A binder for this DUF771 domain-containing protein from Enterococcus faces a mixed chemical problem. The site is a long, mostly helical surface where aromatic and aliphatic side chains lie between patches of acidic and basic ones, so covering the greasy part also means living next to charges of both signs.

Target sequence: MFPQQKQSVTVDIQVDDAYWKEYADAYLKELFQHYLRPQFLTIADMEKITRRKRAWIMEYIVDDPYVRKNKLAKKDTDGKWIFDAENIRPFLKRLFDNLPDY

Starting design, an 82-residue minibinder with two long helices: SPEDMTKAERYAELKRLFPILIGLFDELISLRDRNEAAQFEDMDNGSEEVEAEIRSLRAQIAGVEAEIRSYYAAWQEISALL

All structures and outcomes here are computed rather than measured, and each change in binding reflects how a structure prediction model rates that variant's interface. Target residues are labelled as such, and all others belong to the binder.

## Trial 1: F18L+L21K+L28N

Against the starting design, F18L+L21K+L28N is predicted to be deleterious. F18 lies across target W20, A24, Y27 and L28, whereas leucine reaches only target W20 and L28. K21 puts a charge beside target L28, and N28 replaces a marginal hydrophobic contact. Poorer nonpolar coverage is a likely cause, though no substitution is isolated.

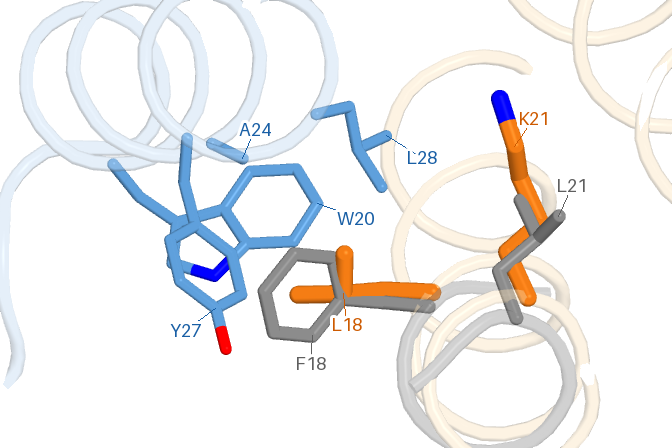
F18L and L21K near target W20, A24, Y27 and L28, with old side chains gray, new ones orange and target residues blue. Here and below, any dashes link polar atoms that lie close in one sampled model; the text follows the consensus of the predictions, so the two can differ.

## Trial 2: K15R+W75Y+S79R

K15R+W75Y+S79R is predicted to be neutral. R15 adds a salt bridge to target D16, and R79 forms one with target D25, although close to the positive target K21. The smaller Y75 loses target W20 and A24, so gains and losses may cancel.

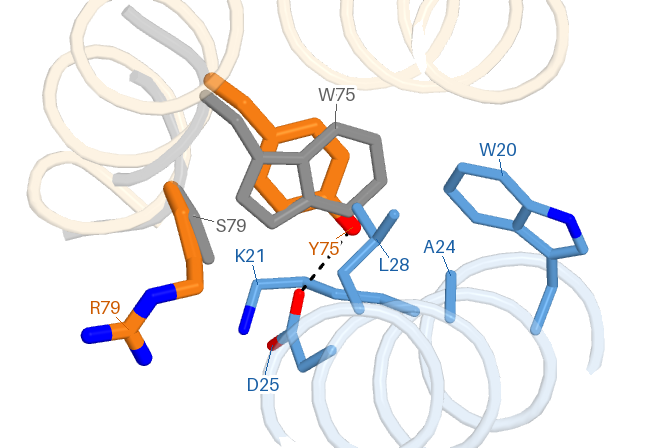
W75Y and S79R with target W20, K21, A24, D25 and L28.

## Trial 3: F40Y+Y72K+S79D

The prediction for F40Y+Y72K+S79D is also neutral, leaving the starting design as the current lead. Y40 only grazes target P90 and K93, where phenylalanine packs, and K72 gives up target L28. D79 exchanges serine's hydrogen bonds for a salt bridge with target K21, which may compensate despite the nearby target D25.

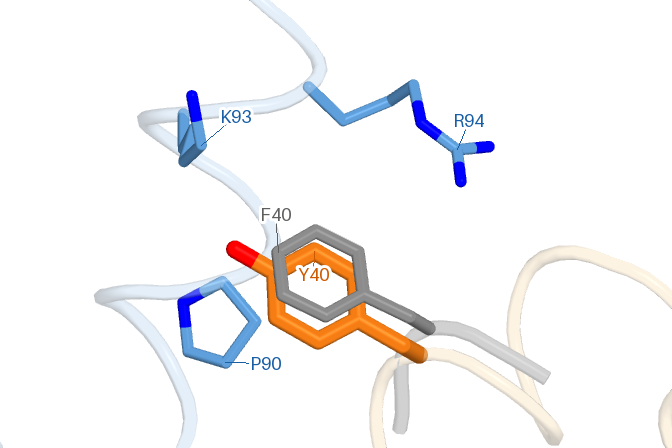
F40Y beside target P90, K93 and R94.

## Trial 4: K15R+Q39H+S79M

K15R+Q39H+S79M is predicted to be beneficial and becomes the current lead. H39, on the first helix, keeps glutamine's hydrogen bond to target N87 and adds one to target Y66. R15 preserves lysine's contacts, while M79 rests against target K21 and D25 instead of hydrogen bonding to them. D42 also gains a salt bridge to target K69. The richer polar network is a plausible reason, but the substitutions share the credit.

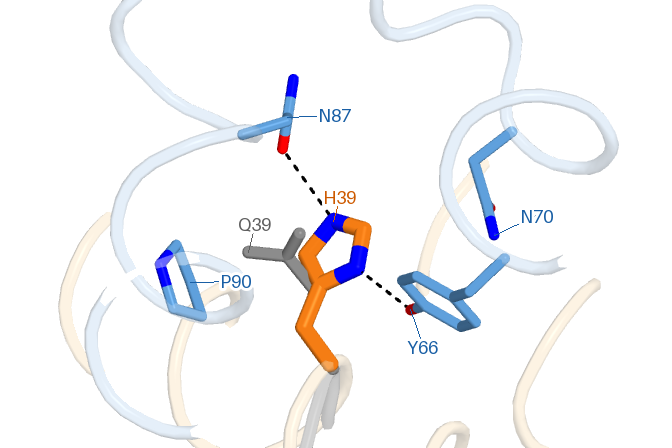
Q39H among target Y66, N70, N87 and P90.

## Trial 5: Y11K+D42V+R69Y

Relative to the new lead, Y11K+D42V+R69Y is predicted to be deleterious. K11 pairs with target D17 but abandons the ring's packing on target A18 and K21. Valine cannot reproduce D42's hydrogen bond to target Y66 or its salt bridge to target K69. Y69 keeps arginine's partners, making the other changes likelier causes.

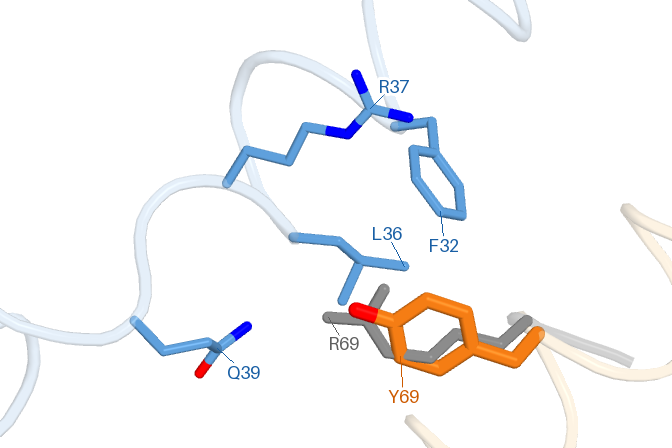
R69Y near target F32, L36, R37 and Q39.

## Trial 6: F18W+Y72F

The aromatic swaps F18W+Y72F are predicted to be neutral. W18 covers the same target residues as phenylalanine, and F72 retains target L28 and F32 while adding target K29. Both positions seem to tolerate another ring.

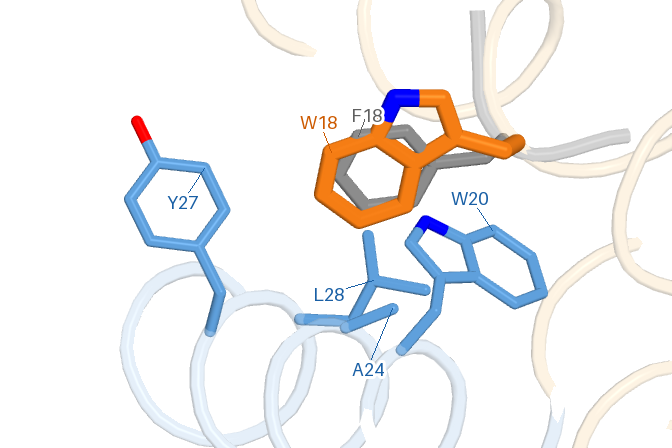
F18W against target W20, A24, Y27 and L28.

## Trial 7: I29V+F40Y+D44R

For I29V+F40Y+D44R, the predicted effect is neutral. V29 still meets target Y35, and Y40 target R94. Reversing the charge at 44 removes its salt bridge to target R94, and D42 loses its polar links too. The contacts do not explain why these losses are tolerated.

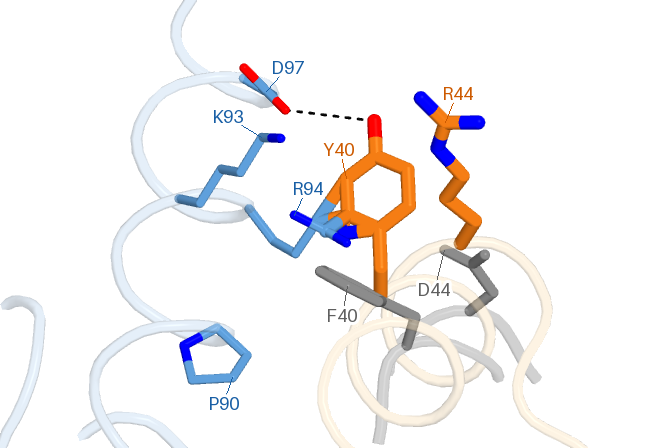
F40Y and D44R by target P90, K93, R94 and D97.

## Trial 8: Y11E+F18L+E51K

Y11E+F18L+E51K is predicted to be deleterious. E11 loses tyrosine's packing, L18 falls short of target Y27, and K51, on the second helix, cannot replace glutamate's salt bridge to target K69. Both ends of the interface lose contacts, and either could be responsible.

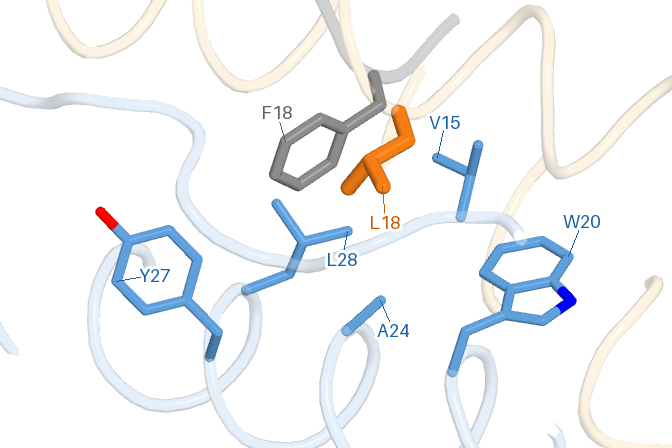
F18L with target V15, W20, A24, Y27 and L28.

## Trial 9: I22P+E65K

I22P+E65K is predicted to be beneficial, and both substitutions are carried forward. I22 touches only target Y27, while P22 also reaches target L28 and L31. Proline usually disturbs a helix, but here it may allow a closer fit. K65 stays on target L36 and forms a salt bridge with target E86, an acid that should suit lysine better than glutamate.

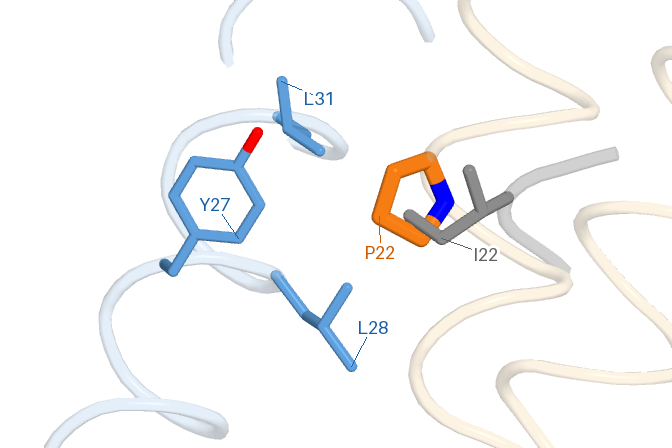
I22P against target Y27, L28 and L31.

## Trial 10: Y11L+F40W+R69Y

Added to this lead, Y11L+F40W+R69Y is predicted to be deleterious. L11 loses target K21, W40 moves off target P90 toward target R94 and D97, and Y69 trades target L36 for target F32. Each replacement of Y11 so far accompanies a setback, suggesting that its ring matters, although it never changes alone.

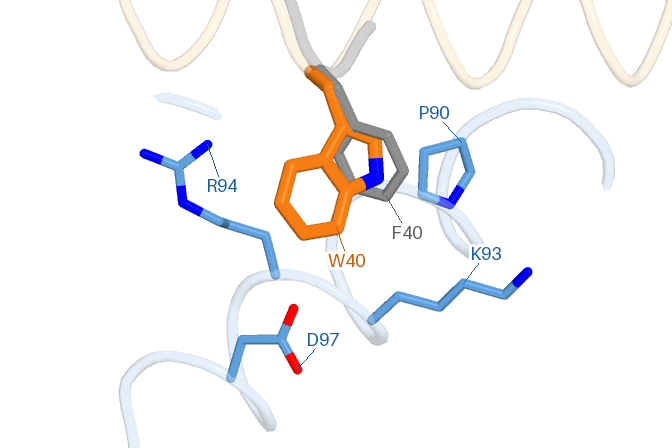
F40W near target P90, K93, R94 and D97.

## Trial 11: L21K+E51F+L82I

A deleterious effect is predicted for L21K+E51F+L82I. K21 lets go of target L28, and neighboring P22 loses target L28 and L31. F51 has no charge to offer target K69, while I82, at the chain's end, only brushes target K21. Lost packing and lost charge pairing may both contribute.

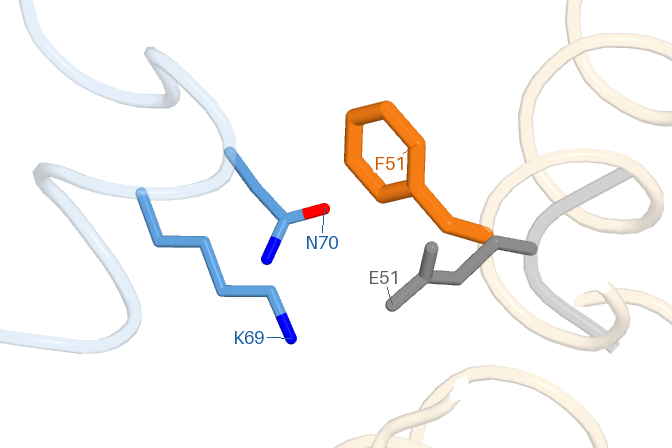
E51F beside target K69 and N70.

## Trial 12: P22I+H39Q+M79K

P22I+H39Q+M79K, which restores two starting residues, is predicted to be deleterious. I22 again touches only target Y27, Q39 loses target Y66, and D42's salt bridge to target K69 disappears. A new bridge from K79 to target D25 apparently cannot compensate. This supports P22 and H39 without separating their effects.

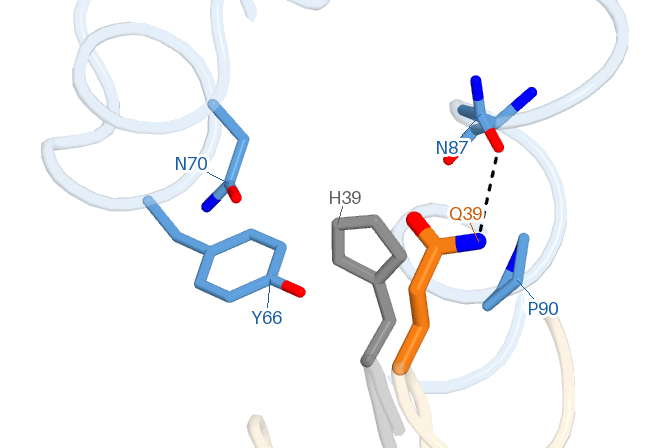
H39Q among target Y66, N70, N87 and P90.

## Trial 13: L21F+I68H

Together, L21F+I68H are predicted to be neutral. F21 still sits on target L28, and H68 on target F32 and L36, so rings seem able to replace these aliphatic side chains. P22 loses target L28 and L31 here too, a warning against explaining other outcomes by those contacts alone.

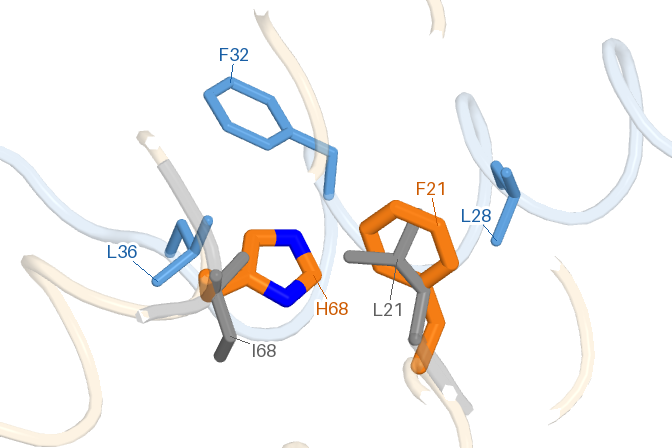
I68H and L21F with target L28, F32 and L36.

## Trial 14: R32N+K65D

R32N+K65D is predicted to be deleterious. In the current lead, R32 and K65 form salt bridges with target E86 from different helices. The short N32 loses its bridge and the hydrogen bond to the backbone of target Y35, and D65 makes no lasting contact. This patch probably favors long, positive side chains.

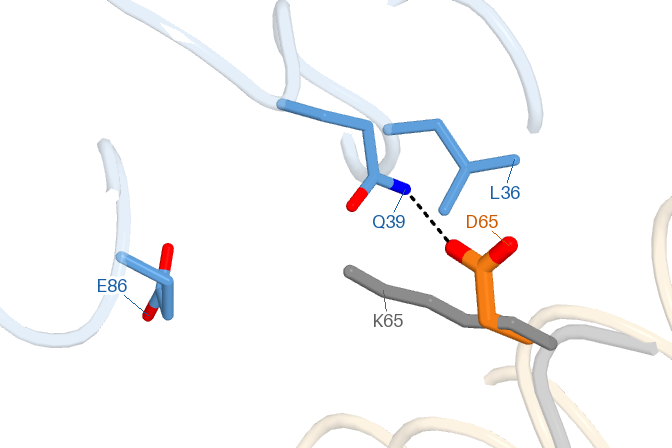
K65D near target L36, Q39 and E86.

## Trial 15: F18P+F25M

With F18P+F25M, the prediction is again deleterious. P18 loses target A24 and Y27, M25 loses target F32, and P22 between them also covers less. Removing both rings probably leaves the hydrophobic stretch underfilled, and another proline may strain the helix.

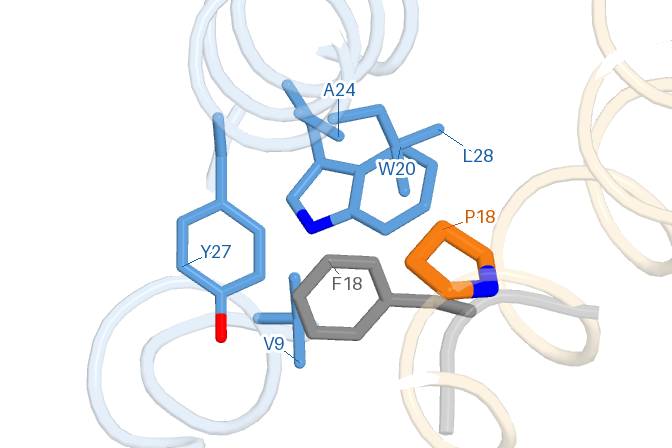
F18P with target V9, W20, A24, Y27 and L28.

## Trial 16: R34Q+E48P+I54V

R34Q+E48P+I54V is predicted to be beneficial and becomes the current lead. Positions 34 and 48 have no stable target contact before or after, and V54 merely skims target N70. R32 gains some packing against target R37, but the contacts do not really explain the result. An effect on the binder's own shape is one possibility.

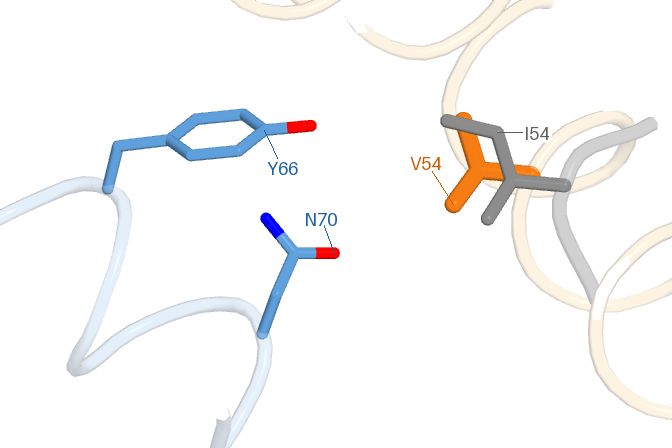
I54V near target Y66 and N70.

## Trial 17: F18Y+M79H

The pair F18Y+M79H is predicted to be neutral and is not kept. Y18 retains all of phenylalanine's partners, and H79 lies against target K21 and D25 as methionine does. As with tryptophan, an aromatic ring appears sufficient at 18.

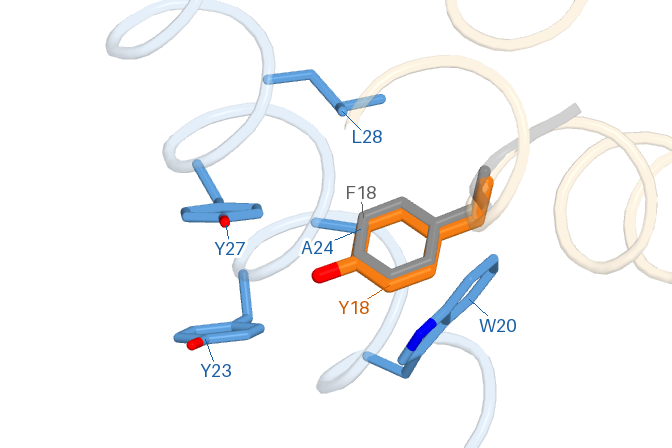
F18Y against target W20, Y23, A24, Y27 and L28.

## Trial 18: L14K+R15K+I68P

L14K+R15K+I68P is predicted to be strongly deleterious. The binder shifts on the target: K14 loses leucine's packing on target W20 and K21, K15 no longer pairs with target D17, P68 leaves target F32, and Y11 loses its hold as well. Since lysine at 15 makes that salt bridge in the starting design, the charge at 14 and the helical proline are likelier causes.

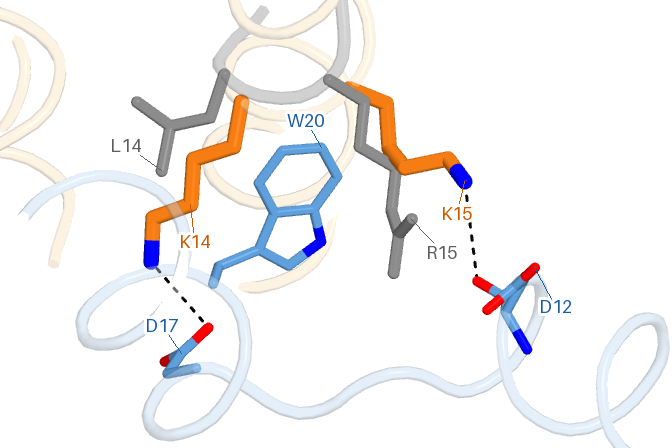
R15K and L14K near target D12, D17 and W20, with the old binder laid onto the new pose.

## What this target wants from a binder

The best design overall comes from trial 16 and carries K15R+I22P+R34Q+Q39H+E48P+I54V+E65K+S79M. Its predicted interface is confident and far better than the starting one.

Final sequence: SPEDMTKAERYAELRRLFPILPGLFDELISLRDQNEAAHFEDMDNGSPEVEAEVRSLRAQIAGVKAEIRSYYAAWQEIMALL

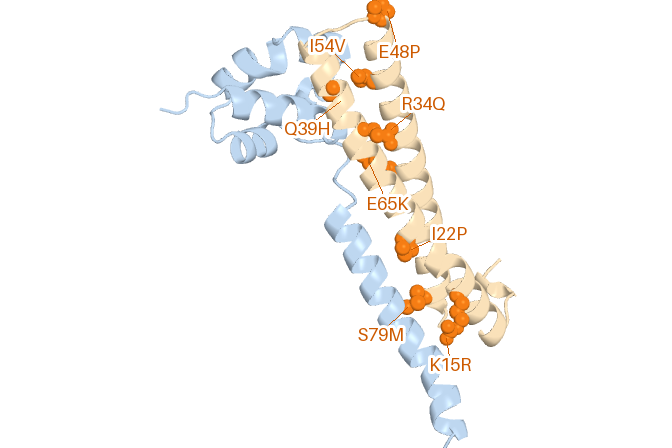
The final complex, with the target pale blue, the binder pale orange and side chains that differ from the start as orange spheres.

The predictions favor continuous nonpolar cover over the target's W20 to L36 stretch. That means an aromatic ring at 18, supported by Y11, L14, F25 and W75, with a hydrophobic residue at 21 and proline at 22.

Around this core, they favor matched polar partners: a base at 15 for target D17, long bases at 32 and 65 for target E86, histidine at 39 for target Y66 and N87, and an acid at 51 for target K69. Position 79 accepts varied side chains, and the salt bridge from 44 appears dispensable.

The changes to avoid are charges at 11, 14 or 21, loss of the rings at 11, 18 or 25, removal of the charges facing target E86 or of the acid at 51, and proline at 18 or 68. Because every trial combines substitutions, these preferences for individual positions remain inferences.